The target is a DUF3572 domain-containing protein from Paracoccus.

Target sequence: MLSGERAKEIADNVLGFVAADQDMVQALLDVSGLEPGDLRQAVGRPEFAVFLLDFILLSDDRVLTFAQSQGIKPESVLYARDSLAHQGVGDMDG

Starting minibinder: SRTEEADKFLNKVIDEAPPDDEPFLLQLFIIFTLHKRGVPKEKVLELLENVIAAIKKEHGVKDDSETGKLFSMLLKTIREAN

The two are predicted to dock like this:
């Protein structure tokens, strides 16, 4: 299982991966249904990391390309998502 | 602070950009969010420089344009951050 620290690192690397590609940013807007200003605010919230990982997980090509770019196993993306989902739900409700 | 200065330059880019440039504004904003989270500036600069270069190539942003100058100021501010 991934540590919370490693899961956060993977999520930050996903943010960088998305930000490097205008088509990926546009796809993120389309999937989220958010207006650009709302997406800018959403990116700053901790729970957005889970949404972002889910966005990658929607496409096998996204997962494989990201994992290859990072030198990690594709399943680590799902493990990071699950790790952050459990951590974020418990911590943020506080 | 350097983070507040960089945020000012980013906000000026957002305010002055045409509405159709929103995806590149999001790219810059997302990378700046990583900077605020404490991602090492070497990684942030690598991402930012690559995105800015792609934007310049795809949208014809000249270095001496208002947007090009704002990009230069943003990069300088982050380079000078610790």
């Amino acid at each position: 299982m991934l540590s919370g620290e490693r899961a956060k690192e993977i999520a930050d690397n996903v943010l960088g991966f998305v930000a490097a590609d205008q088509d990926m940013v546009q796809a993120l807007l389309d999937v989220s249904g958010l207006e650009p200003g709302d997406l800018r605010q959403a990116v700053g919230r901790p729970e957005f990391a889970v949404f972002l990982l889910d966005f990658i997980l929607l496409s096998d090509d996204r997962v494989l390309t990201f994992a290859q770019s990072q030198g990690i196993k594709p399943e680590s993306v799902l493990y990071a998502r699950d790790s952050l989902a459990h951590q974020g739900v418990g911590d943020m409700d506080g | 602070s350097r983070t507040e200065e960089a945020d000012k330059f980013l906000n000026k880019v957002i305010d002055e950009a045409p509405p159709d440039d929103e995806p590149f504004l999001l790219q810059l904003f997302i990378i700046f969010t990583l900077h605020k989270r404490g991602v090492p500036k070497e990684k942030v600069l690598e991402l930012l420089e690559n995105v800015i270069a792609a934007i310049k190539k795809e949208h014809g942003v000249k270095d001496d344009s208002e947007t090009g100058k704002l990009f230069s100021m943003l990069l300088k501010t982050i380079r000078e951050a610790n």

Every structure and outcome here is a computational prediction, and none has been checked by experiment.

We begin with F24S/Q27M/I30Q/L47F, taking the starting design as the parent. On the binder's second helix, F24 rests against target Q22, Q27 hydrogen-bonds to target Q22 and the A19 backbone, and I30 covers target L15 and A19. On its third helix, L47 meets target G16. This candidate is a far poorer predicted binder, with no reliable placement on the target. Losing the glutamine's hydrogen bonds could explain that, though we cannot separate the swaps.

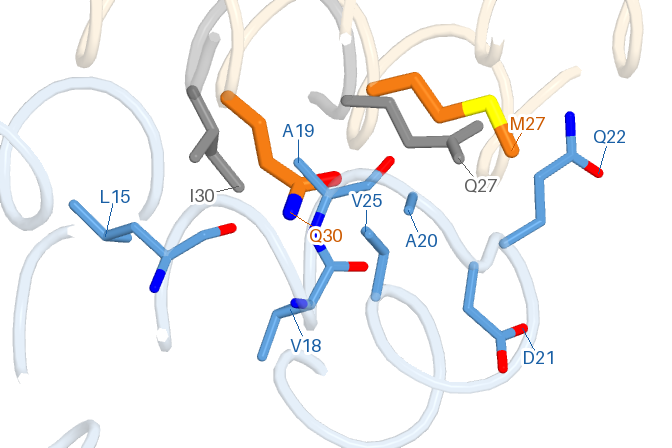
Q27M/I30Q overlaid on the parent's pose near target L15, A19 and Q22, with old side chains in gray, new ones in orange and target residues in blue. In every panel, a dashed line is a polar contact in that particular model; a bond that most other predictions lack is treated as absent in the text.

Next comes E22L/P23Y/Q27L/I30V, all on the second helix. Binder E22 lies against target P36, and binder P23 grazes target Q22 and Q26, while binder Q27 and I30 both meet target A19. The set is predicted to impair binding severely. No convincing complex forms in the model, and positions 27 and 30, changed in both candidates so far, become suspects.

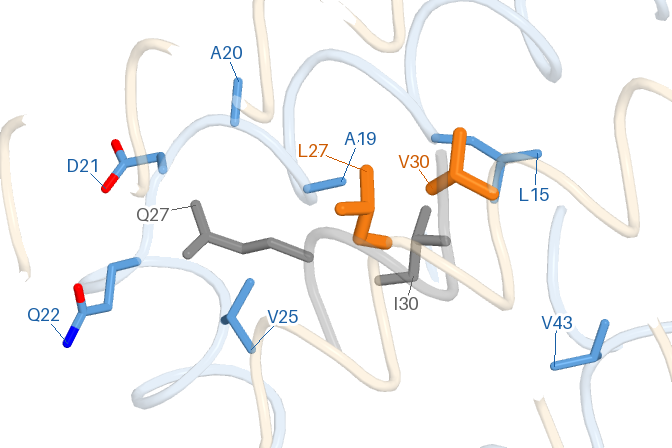
Q27L/I30V beside target L15, A19, Q22 and V25.

Now take a single swap, H59M, at a third-helix histidine that has no consistent contact with the target. Predicted binding is essentially unchanged. The methionine makes no lasting contact either, which is probably why it matters so little.

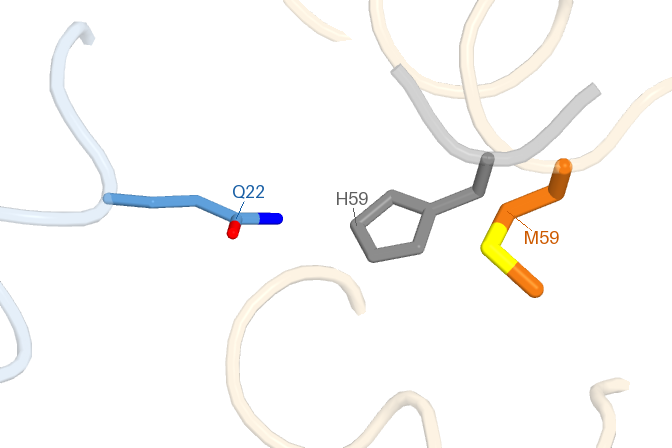
H59M, shown with target Q22.

F24T replaces the ring that leans on target Q22 with a small polar side chain. In silico, this candidate runs level with the parent, and we keep the parent. The threonine hydrogen-bonds to the same glutamine, so one modest interaction seems to stand in for another.

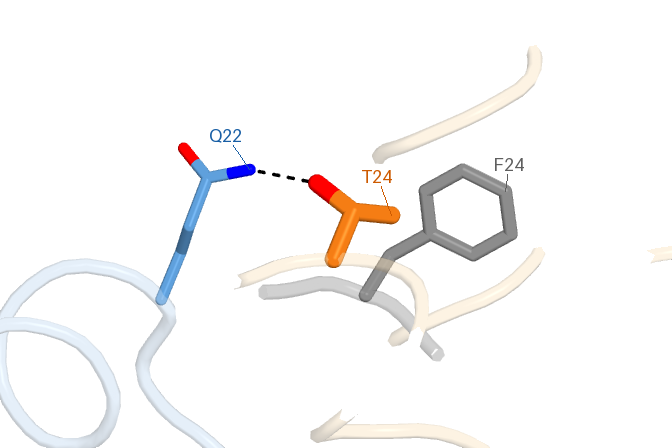
F24T next to target Q22.

With Q27I/F29I/I30Q/L34K we move along the second helix. Binder Q27 and I30 sit at target A19, binder F29 lies against target R40, and binder L34 touches target D12 and L15. The candidate underperforms badly in silico, and its position on the target is uncertain. It removes a hydrogen-bonding group and puts polar groups over a target leucine, either of which could be costly.

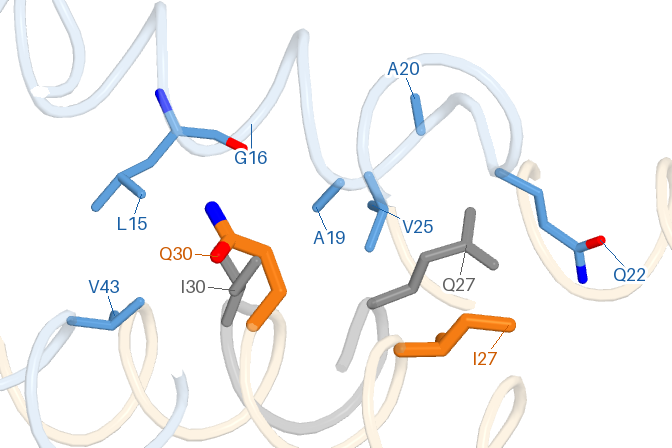
Q27I/I30Q overlaid on the parent's pose, with target L15, A19 and Q22.

I55V trims a third-helix residue that has no steady partner on the target. The prediction hardly moves. The valine only brushes target Q22, which suggests a position on the fringe of the interface.

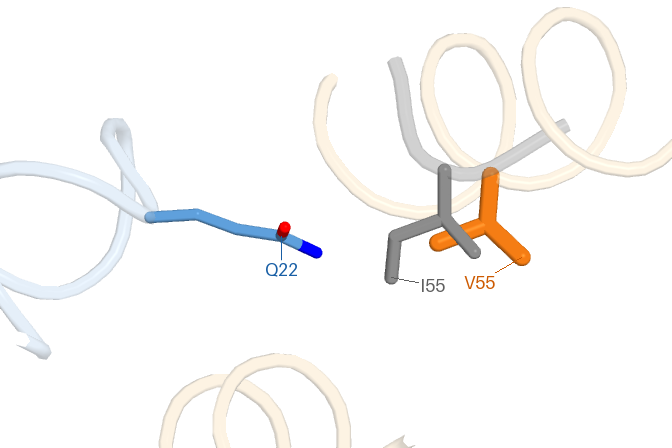
I55V, shown with target Q22.

What about I31R? In the parent, this second-helix isoleucine sits against target A19. The swap is predicted to diminish binding sharply, and it leaves no dependable model of the complex. Here we can blame a single change. An alanine offers only a methyl group, so a long, charged arginine probably finds neither room nor a partner for its charge.

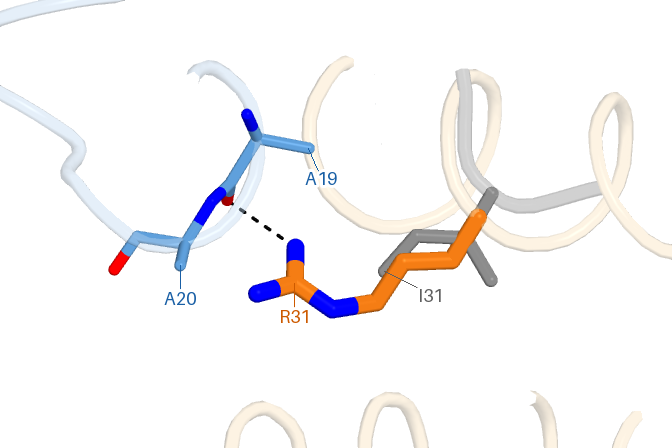
I31R beside target A19 and A20.

Q27M/F29Q/R37I/L47T brings in binder R37, which forms a salt bridge with target D12 and a hydrogen bond to the backbone of target V43. The other three residues meet target A19 and Q22, R40, and G16, respectively. This candidate scores far below the parent, with no trustworthy bound arrangement. Methionine and isoleucine cannot reproduce the polar bonds of binder Q27 and R37, a plausible cause, although the other swaps may contribute.

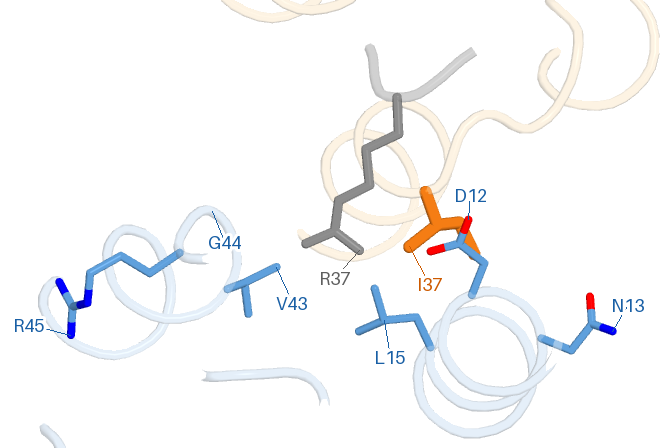
R37I overlaid on the parent's pose near target D12 and V43.

I14R/F29W/L34K/L47Q spans three binder helices. I14, on the first, just reaches target R40, where binder F29 also rests. Binder L34 lies on target D12 and L15, and binder L47 on target G16. We get a much poorer predicted binder, whose contacts are too uncertain to read. An arginine beside target R40 could be repelled, and a lysine over target L15 could be hard to bury, but neither is tested alone.

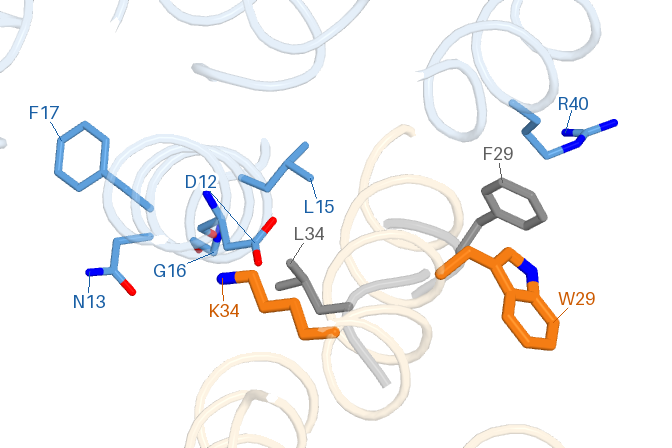
F29W/L34K overlaid on the parent's pose, with target D12, L15 and R40.

Consider E22D/P23I/I30T/L47V. In order, the old residues touch target P36, skim Q22 and Q26, cover L15 and A19, and meet G16. The computed result is about a tie, so the starting design remains the parent. The aspartate adds target L29, the isoleucine settles against target Q22, V25 and Q26, and the threonine and valine keep the old partners. Elsewhere, binder K43 gains a salt bridge to target E9, while binder L26, Q27 and I31 each lose some packing. Gains and losses may simply cancel.

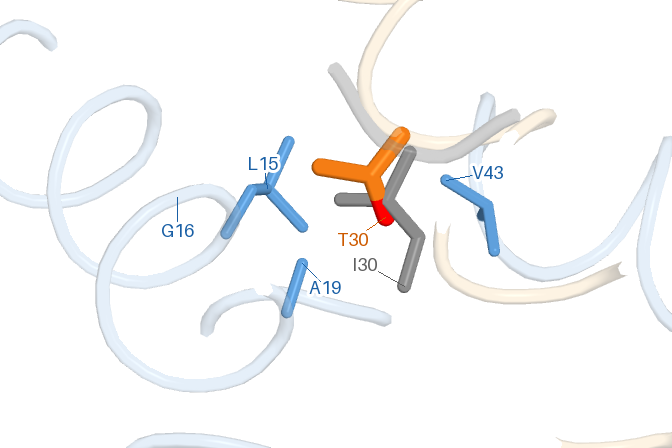
I30T among target L15, G16, A19 and V43.

N50D/A54K/I55V/T67Q alters the binder's third and fourth helices, at residues with no sustained target contact. It performs much like the parent in silico. Binder D50 and K54 graze target A20, binder V55 grazes target Q22, and binder Q67 still has no partner. Such light contact is presumably too little to matter.

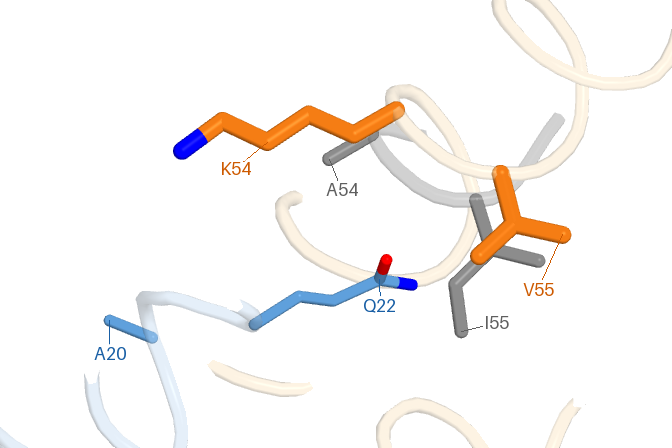
A54K/I55V with target A20 and Q22.

L34Y puts an aromatic ring in place of the leucine lying on target D12 and L15. This is predicted to impair binding greatly. The tyrosine keeps target D12 but trades L15 for G16. Binder P23 and I30 pick up target L29 and F48, respectively, yet binder L26 loses target R40, and binder R37 loses its bond to the target V43 backbone. The bulkier ring seems to shift how the whole helix sits.

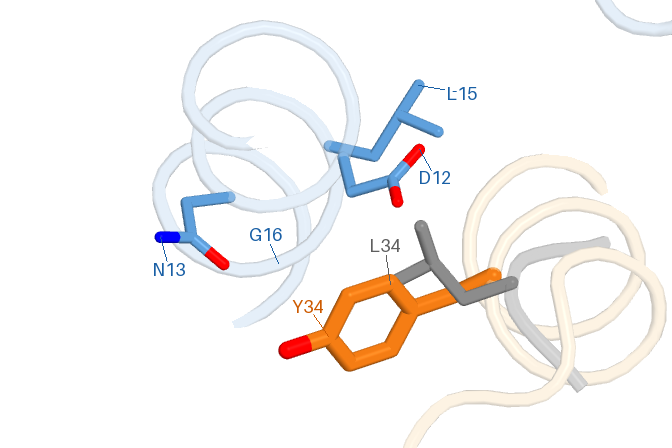
L34Y beside target D12, L15 and G16.

Now we see P23I alone, replacing the proline that only skims target Q22 and Q26. This candidate is a better predicted binder and becomes the parent. The isoleucine fits against target Q22, V25 and Q26, so its larger nonpolar surface likely fills space the proline leaves open. That also suggests its companions in E22D/P23I/I30T/L47V together mask a benefit.

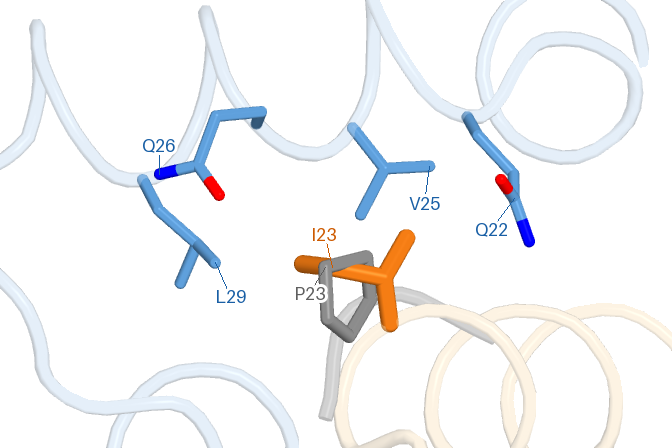
P23I with target Q22, V25, Q26 and L29.

On that parent, L25F enlarges a second-helix residue that only just reaches target R40. The swap is predicted to boost binding strongly, and it is carried forward. Curiously, the phenylalanine has no steady target contact. Instead, the binder's first helix engages target R40, with a hydrogen bond from N11, packing from I14 and a salt bridge from D15, while binder I23 lets go of target Q26. The effect looks indirect, perhaps through a change in how the binder's helices sit together.

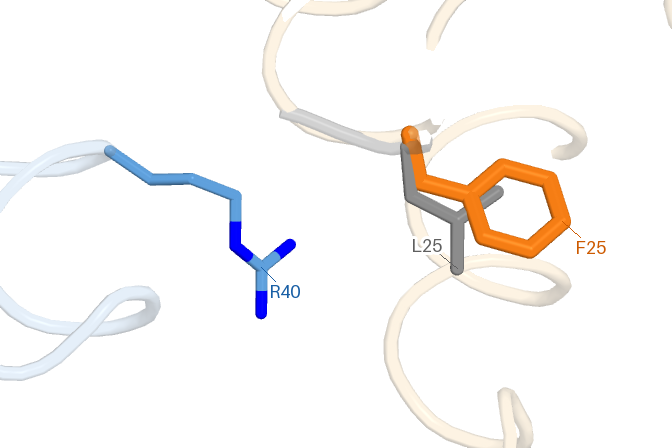
L25F, shown with target R40.

Next is D21I/F24G/F25L/I30L, which includes a return to leucine at position 25. Binder D21 and F25 have no regular target contact, binder F24 now only brushes target Q22, and binder I30 covers target L15 and A19. The candidate outperforms the parent in silico and replaces it.

Binder L30 keeps the isoleucine's partners, and the other new residues touch little or nothing. Binder F29 gains target V43 and binder T33 gains target L15. In exchange, binder Q27 and R37 lose their hydrogen bonds to target Q22 and V43, respectively, and binder L47 eases off target G16. A closer nonpolar fit may be the reason, but no single swap can take the credit. Notice that the first helix still holds target R40, so that arrangement does not require phenylalanine at 25.

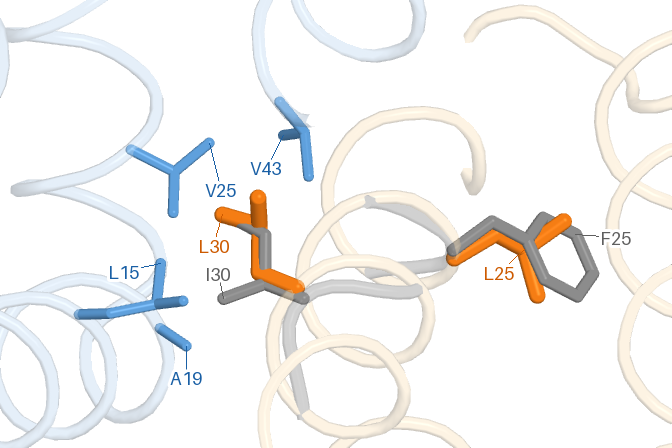
F25L/I30L with target L15, A19, V25 and V43.

D15N/E22D/R37A/L47A changes binder D15 and R37, which form salt bridges with target R40 and D12, respectively, although R37 also lies near the like charge of target K8. Binder E22 rests on target P36, and binder L47 skims target G16 and A20. This candidate scores far below the parent and is dropped. The new residues make at most glancing contact, and binder N11 and L26 both lose target R40, though binder I31 regains target A19. The missing salt bridges probably outweigh any relief from repulsion, but their share is not isolated.

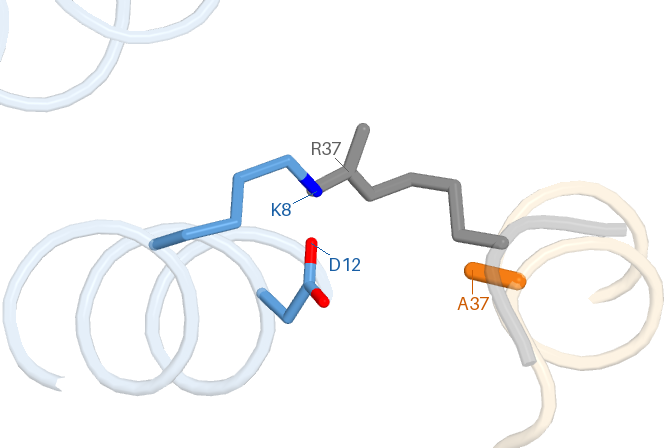
R37A near target K8 and D12.

The best design overall is therefore D21I/P23I/F24G/I30L relative to the start. It is a far better predicted binder, with a confidently modelled interface.

Its sequence: SRTEEADKFLNKVIDEAPPDIEIGLLQLFLIFTLHKRGVPKEKVLELLENVIAAIKKEHGVKDDSETGKLFSMLLKTIREAN

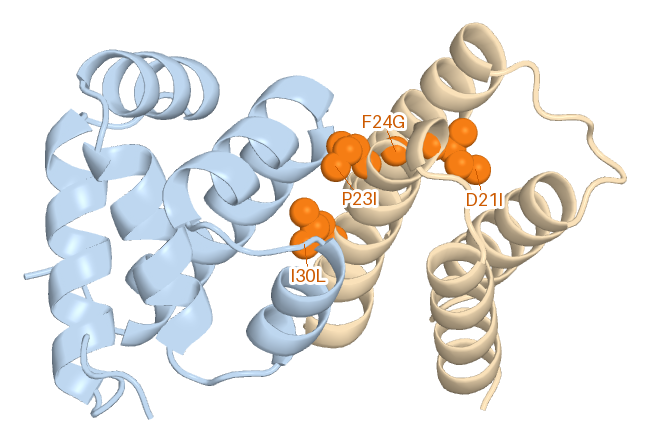
The whole final complex, with the target in pale blue, the binder in pale orange and side chains that differ from the start as orange spheres.

So what does this target want? The predictions favor a largely nonpolar face on the binder's second helix. Binder I23 covers target Q22 and V25, and binder L26 lies against target V25, P36, L39 and R40. Binder F29 meets target R40 and V43, while binder L30, T33 and L34 gather around target L15. Single swaps favor isoleucine over proline at 23 and leucine over tyrosine at 34.

Around that face, the predictions favor matched polar groups: binder Q27 bonding to the target A19 backbone, binder R37 pairing with target D12, and binder N11 and D15 holding target R40. That advice rests on modelled contacts and combined swaps, so it is less certain for any one residue. Binder positions 24, 50, 54, 55, 59 and 67 appear tolerant of change. What the predictions warn against is a large charged residue at 31, a bulky ring at 34, and stripping away those polar partners.